# Swapping side chains on a nanobody against a bacterial protein

The target is a bacterial gamma-butyrobetaine hydroxylase-like N-terminal domain-containing protein.

Target sequence: MRLEPTNIQQIGDELAIAWNDGTESFFKLEMLRRTCPCAACGGEPDVLGNVSSRQRGITYTDKSFQLVGFDLVGGYALQPRWEDGHSSGIYSFTYLRRLAQAAD

Starting nanobody, numbered sequentially along the chain: QVQLVETGGGLVQAGGSLRLSCAASGNISSINEEGWFRQAPGKQRELVAAIIRGKYKYYADSVKGRFTISRDNTKGSVYLQMNSLKPEDTAVYYCAARSHHHYDDEFDYWGRGTQVTVSS

Every structure and outcome here comes from prediction, not from measured binding.

1. The first variant paired Tyr56→Leu with Tyr59→Met in the binder's CDR2 loop. Predicted affinity was far lower. Tyr56 had rested against the target's Met31, Thr35 and Ala102, while Tyr59 only grazed its Gln101. The variant could not be placed reliably, but losing the better-connected ring at 56 seems the likelier cause.

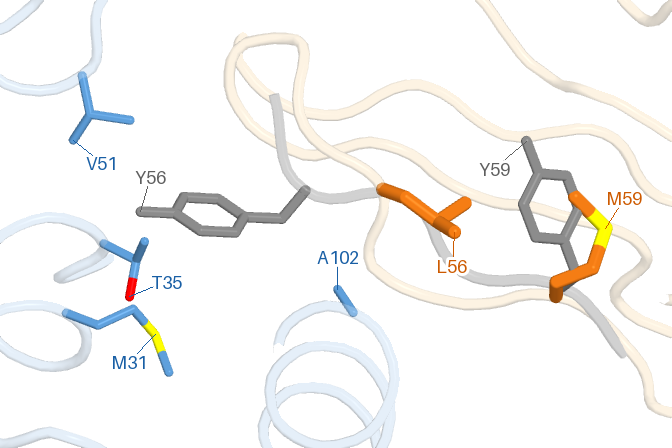
Tyr56→Leu and Tyr59→Met laid onto the earlier pose near target Met31, Thr35 and Ala102, with old side chains gray, new ones orange and target residues blue. Only one of the repeated predictions is pictured each time, with dashes for its possible hydrogen bonds; a bond that most other predictions lack is treated as absent in the text.

2. His102→Gln and Asp104→Ser, in CDR3, left predicted affinity essentially unchanged. The old residues had only brushed the target's Ile90 and Tyr76, respectively, and the new ones held no lasting contact. Both positions appeared peripheral.

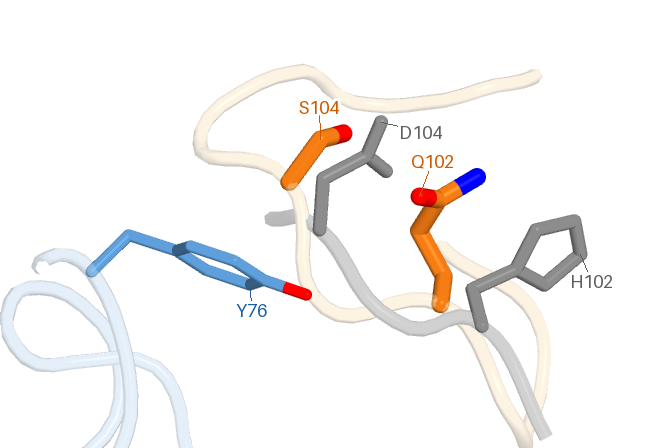
His102→Gln and Asp104→Ser beside target Tyr76.

3. Arg53→Lys in CDR2 and His100→Tyr in CDR3 made binding more likely, by the model. Lys53 stayed against target Thr35 and hydrogen-bonded to the backbone of Cys36 and Cys41, where arginine had reached Arg34 and Cys36. Tyr100 gave up histidine's hydrogen bond to target Pro37 and its contact with Ala39, but still covered Pro37, Cys38 and Gly42. A larger ring may suit that compact loop, though neither swap was tested alone. This variant became the baseline.

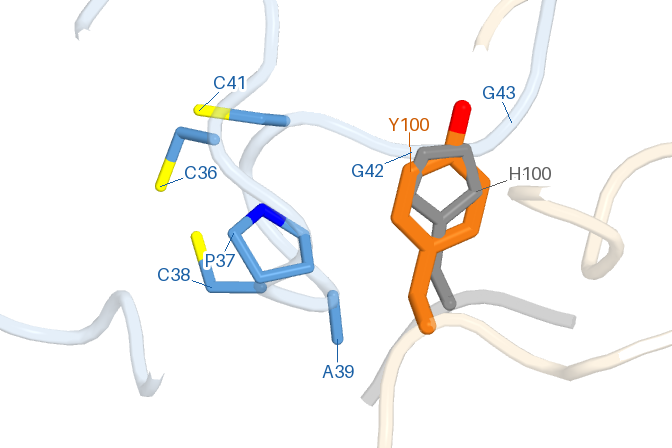
His100→Tyr at the target loop containing Pro37, Cys38 and Gly42.

4. Tyr58→His in CDR2, with Arg98→Tyr in CDR3, was computed to be unfavorable. His58 kept its contacts with the target's Arg98 and Gln101 and added a hydrogen bond to the latter. The other swap removed a positive charge close to that same target arginine. Both changes looked helpful, but the binder shifted position, and the contacts leave the loss unexplained.

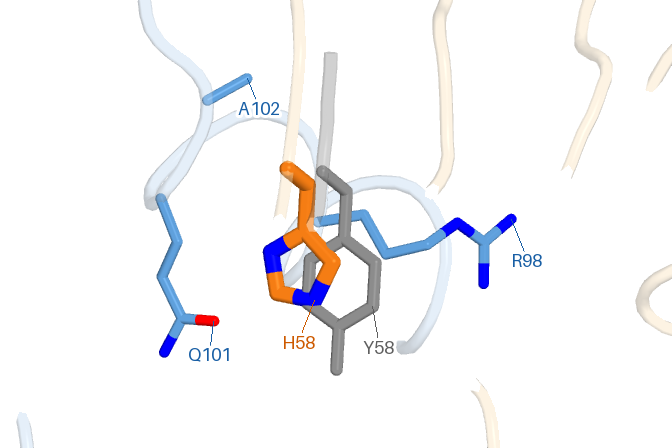
Tyr58→His near target Arg98, Gln101 and Ala102.

5. With Tyr59→Asn in CDR2 and Phe107→Tyr in CDR3, predicted affinity was lower. Position 59 lost a backbone hydrogen bond to target Gln101, and neighboring Tyr58 came off target Arg98. Position 107 remained marginal. Asparagine has the same backbone groups as tyrosine, so the lost bond suggests a local rearrangement.

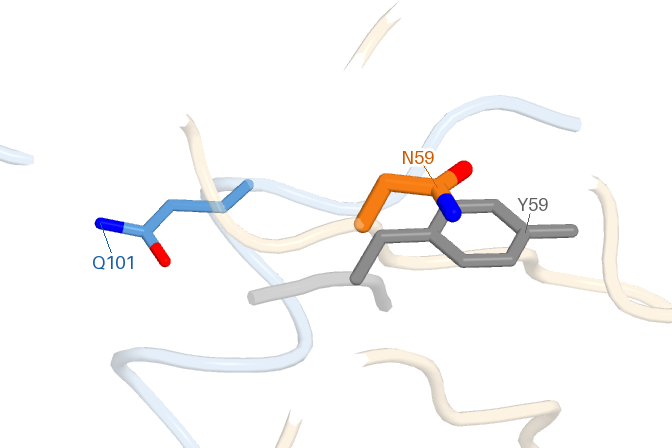
Tyr59→Asn beside target Gln101.

6. Lys53→Arg and Tyr58→Trp, both in CDR2, were computed to be roughly neutral. Arg53 recovered its original hydrogen bonds to the target backbone, and Trp58 lay against target Arg98 and Gln101 as tyrosine had. Either long, positive donor seemed acceptable at 53, and either large ring at 58.

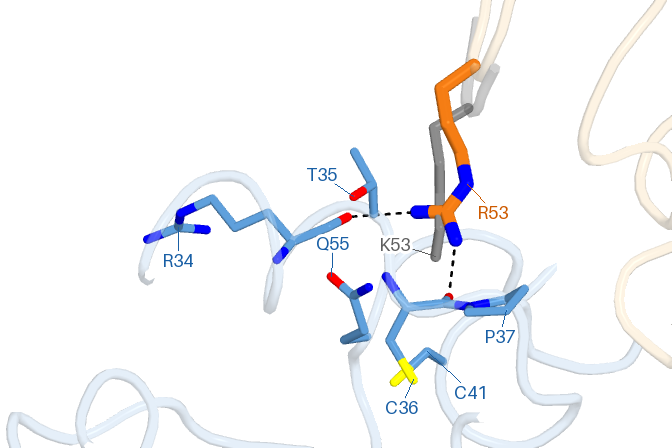
Lys53→Arg near target Arg34, Thr35, Cys36 and Cys41.

7. Tyr56→Lys plus Tyr58→Thr left the binder much less likely to bind, by the model. Lys56 formed a salt bridge with the target's Asp104 but let go of Thr35 and Ala102. Thr58 still reached target Arg98 and Gln101. An exposed charge pair probably could not replace the surface buried by two aromatic rings.

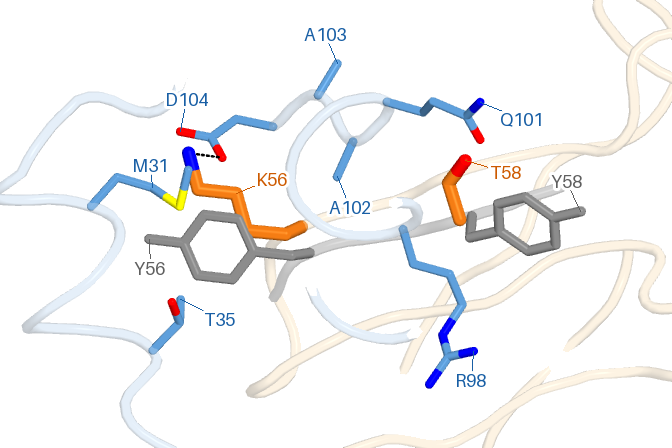
Tyr56→Lys and Tyr58→Thr among target Met31, Thr35, Arg98, Gln101 and Asp104.

8. Asn32→Tyr in CDR1 and Tyr56→Met in CDR2 lowered predicted affinity. Tyr32 replaced a hydrogen bond to target Tyr95 with simple contact. Met56 left the target's Met31 and Thr35 to lie along Ala102, Ala103 and Asp104. Hydrophobicity alone may not be enough to hold position 56 against the helix.

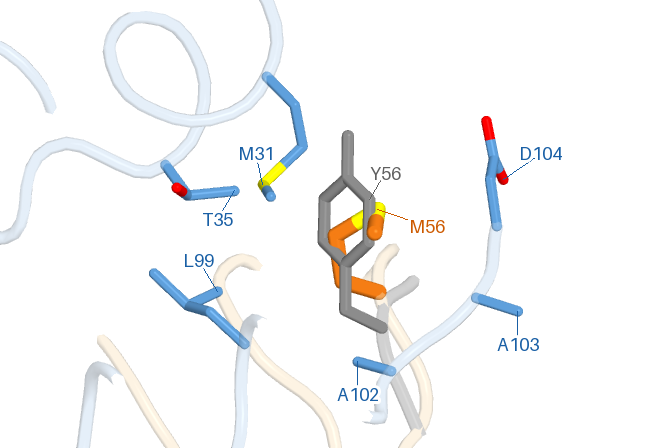
Tyr56→Met between target Met31 and Thr35 and the stretch from Ala102 to Asp104.

9. Tyr100→Val and Tyr103→Ile, in CDR3, made little difference to predicted affinity. Val100 touched target Ala39 and Gly42 instead of spanning Pro37 and Cys38. Ile103 lost a backbone hydrogen bond to target Tyr76 and only skimmed it and Ile90. Despite their contacts, neither ring appeared essential.

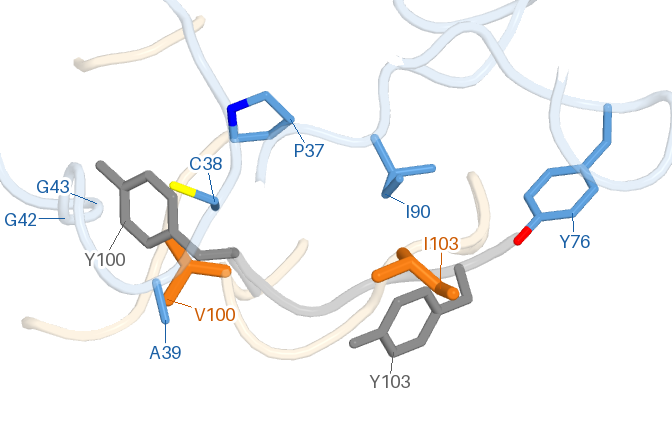
Tyr100→Val and Tyr103→Ile near target Pro37, Ala39, Gly42, Tyr76 and Ile90.

10. Ser29→Arg in CDR1 and Tyr58→Lys in CDR2 were computed to be strongly unfavorable. Arg29 reached target Pro45, whereas serine had barely met that loop. Lys58 hydrogen-bonded to target Gln101 but no longer lay against Arg98. A ring can rest along an arginine, while a lysine would tend to be repelled, which may explain the drop.

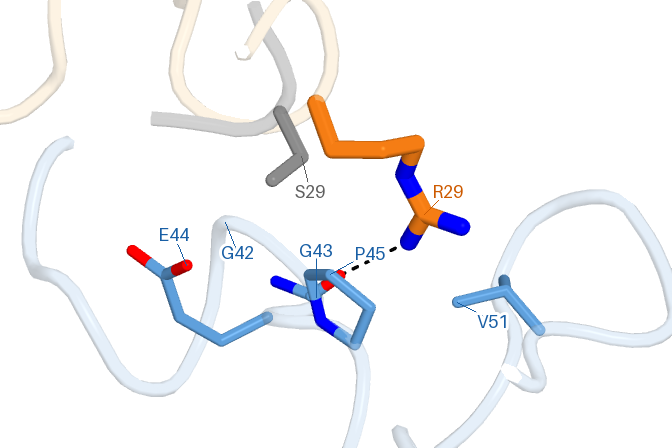
Ser29→Arg beside the target loop from Gly42 to Pro45.

11. After Tyr100→Pro and Asp104→Phe in CDR3, the variant was about as likely to bind, by the model. The binder settled differently, with Pro100 against target Cys38 and Ala39. Phe104, like aspartate, only grazed target Tyr76. Position 100 again tolerated a small nonpolar residue.

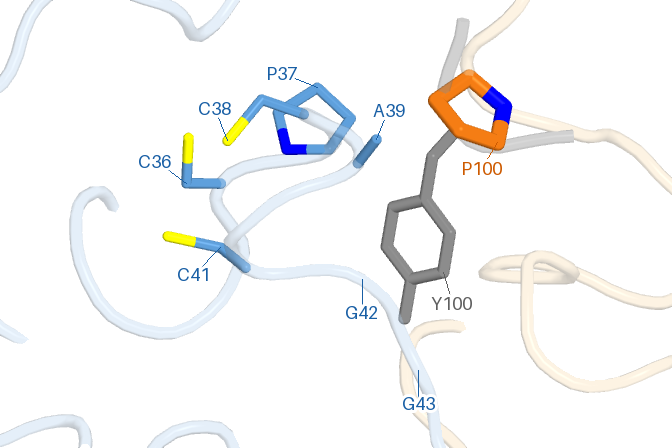
Tyr100→Pro near target Pro37, Cys38, Ala39 and Gly42.

12. Arg98→Ile and His101→Gly, in CDR3, raised predicted affinity. Isoleucine removed the binder's positive charge near the target's Arg98, hardly touching that residue itself. Gly101 traded histidine's contact with target Ala39 for a backbone-to-backbone hydrogen bond with Pro37. Less repulsion and a more pliable loop could both have helped, although removing the charge had not been enough in variant 4. Both swaps joined the baseline.

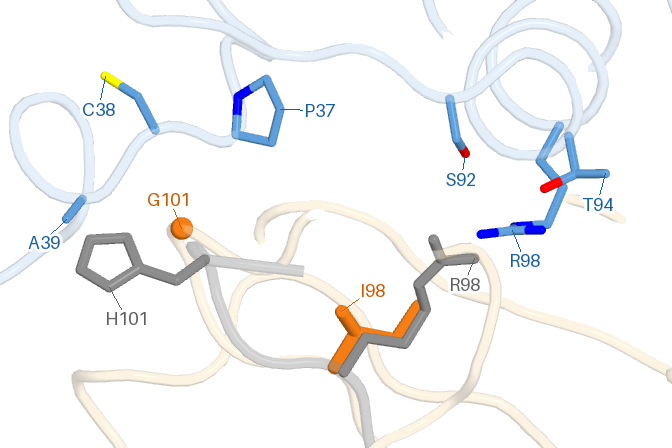
His101→Gly and Arg98→Ile near target Pro37, Ala39 and Arg98.

13. For Tyr56→Asn with Tyr58→His, predicted affinity was much lower. Asn56 touched only target Leu99, leaving Met31, Thr35 and Ala102 behind. His58 again hydrogen-bonded to target Gln101, but smaller, more polar residues seemed a poor substitute for the two tyrosines.

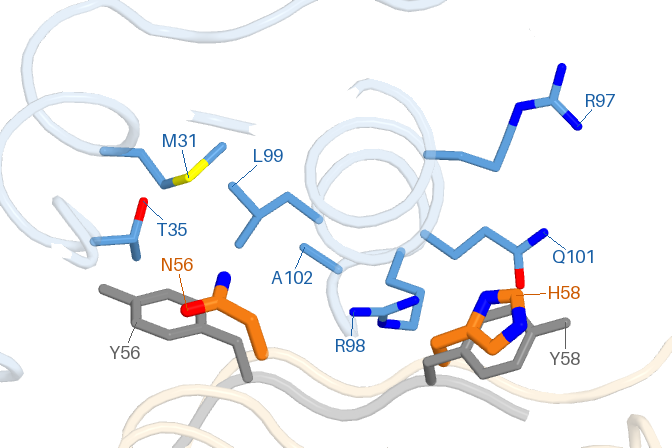
Tyr56→Asn and Tyr58→His near target Met31, Thr35, Arg98, Leu99 and Gln101.

14. Asn32→Met and Tyr100→Arg made binding far less likely, by the model. Met32 lay against target Pro37 and Tyr95 without asparagine's hydrogen bond. Arg100 kept only target Gly42, losing Pro37 and Cys38. This largely nonpolar patch may accept varied shapes more readily than a charge, though methionine could share the blame.

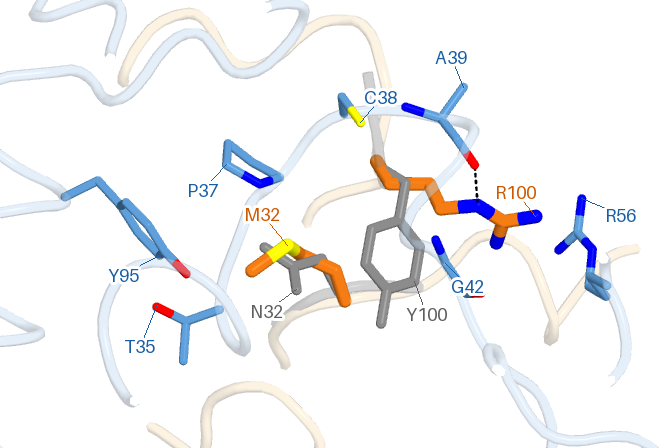
Tyr100→Arg and Asn32→Met near target Pro37, Cys38, Gly42 and Tyr95.

15. Ser29→Gln in CDR1 and Lys53→Trp in CDR2 brought predicted affinity down sharply. Gln29 lost the contacts serine now made with target Pro45 and Val51. Trp53 touched target Thr35 and Gly42 but dropped the hydrogen bond to the Cys36 backbone. Exposed carbonyls at a helix end generally favor a flexible, positive donor over a bulky ring.

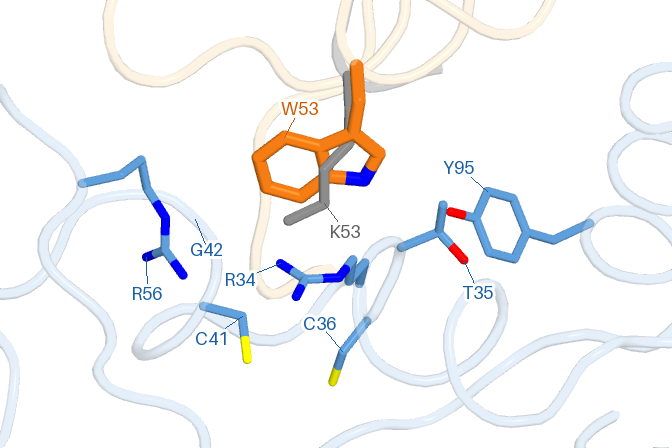
Lys53→Trp near target Thr35, Cys36 and Gly42.

16. The CDR3 pair Gly101→Ser and Phe107→Tyr was computed to be unfavorable. Ser101 preserved the backbone hydrogen bond to target Pro37, and Tyr107 lost only a faint contact with target Arg98. These contacts offer no clear explanation, though Tyr107 had also accompanied the decline in variant 5.

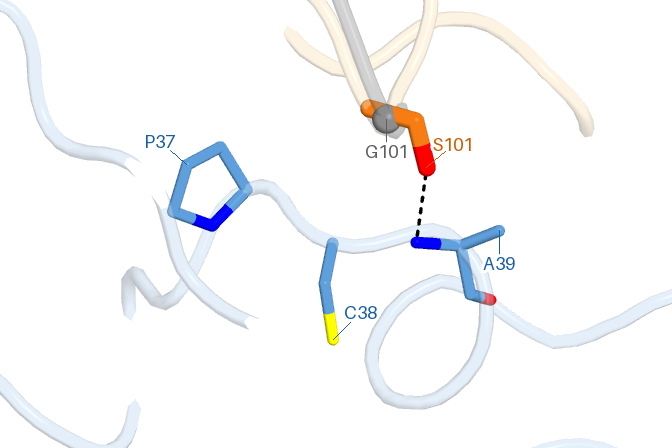
Gly101→Ser beside target Pro37, Cys38 and Ala39.

17. Tyr56→Ala with Tyr100→Phe gave far lower predicted affinity. Phe100 kept all of tyrosine's contacts and added target Arg54. Ala56 lost target Met31 and Thr35 and scarcely reached Ala102. The missing ring at 56 was the more plausible cause.

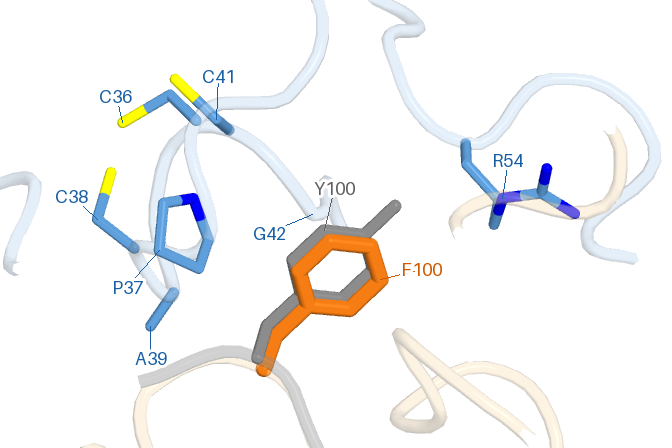
Tyr100→Phe near target Pro37, Cys38, Gly42 and Arg54.

18. With Asn32→Arg in CDR1 and Ser99→Ala in CDR3, the variant was more likely to bind, by the model. Arg32 lay against target Pro37 instead of hydrogen-bonding to Tyr95, and position 99 had no lasting target contact before or after. Elsewhere, the binder's Lys55 gained a salt bridge to the target's Asp104, but that had also appeared in variants 10 and 16, so the contacts do not fully explain the gain. Both swaps were kept.

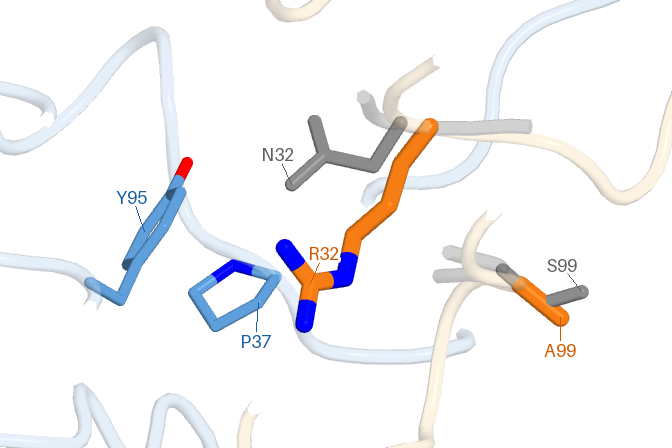
Asn32→Arg and Ser99→Ala, with target Pro37 and Tyr95.

The best design was variant 18, carrying Asn32→Arg, Arg53→Lys, Arg98→Ile, Ser99→Ala, His100→Tyr and His101→Gly. Its interface was modelled with confidence, and its predicted affinity was far higher than the starting nanobody's.

Final sequence: QVQLVETGGGLVQAGGSLRLSCAASGNISSIREEGWFRQAPGKQRELVAAIIKGKYKYYADSVKGRFTISRDNTKGSVYLQMNSLKPEDTAVYYCAAIAYGHYDDEFDYWGRGTQVTVSS

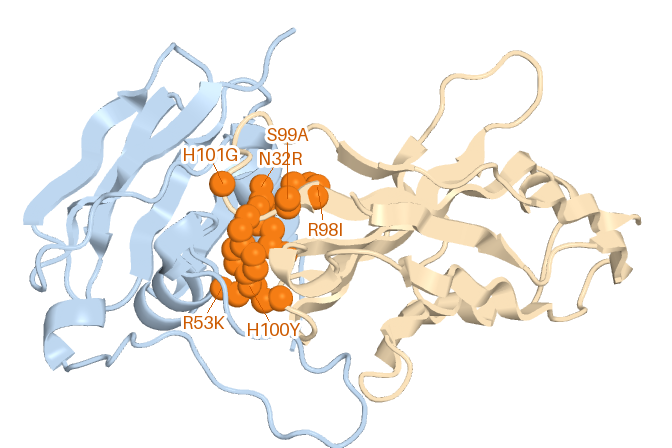
The final complex, with the target pale blue, the binder pale orange and the changed side chains as orange spheres.

## What this target wants

The predictions favor large aromatic rings in CDR2: Tyr56 against the target's Met31 and Thr35, and tyrosine or tryptophan at 58 against its Arg98 and Gln101. Every variant that replaced Tyr56, or made 58 smaller or charged, fared worse, although each carried a second swap. Binder position 53 suits lysine or arginine, donating hydrogen bonds to the target backbone.

The binder's Glu33 and Asp105 paired with target Arg98, and its Ile52 rested on Tyr95 and Leu99. None was varied, so their importance is inferred from contacts alone.

Around the target's Pro37 loop, the predictions favor arginine at binder position 32, an uncharged residue at 100 and glycine at 101, supported by isoleucine at 98 and alanine at 99. Binder positions 102 to 104 look forgiving. They argue against a positive charge at 58 or 100, a bulky ring at 53, tyrosine at 107, and giving up aromatic packing for a single polar contact.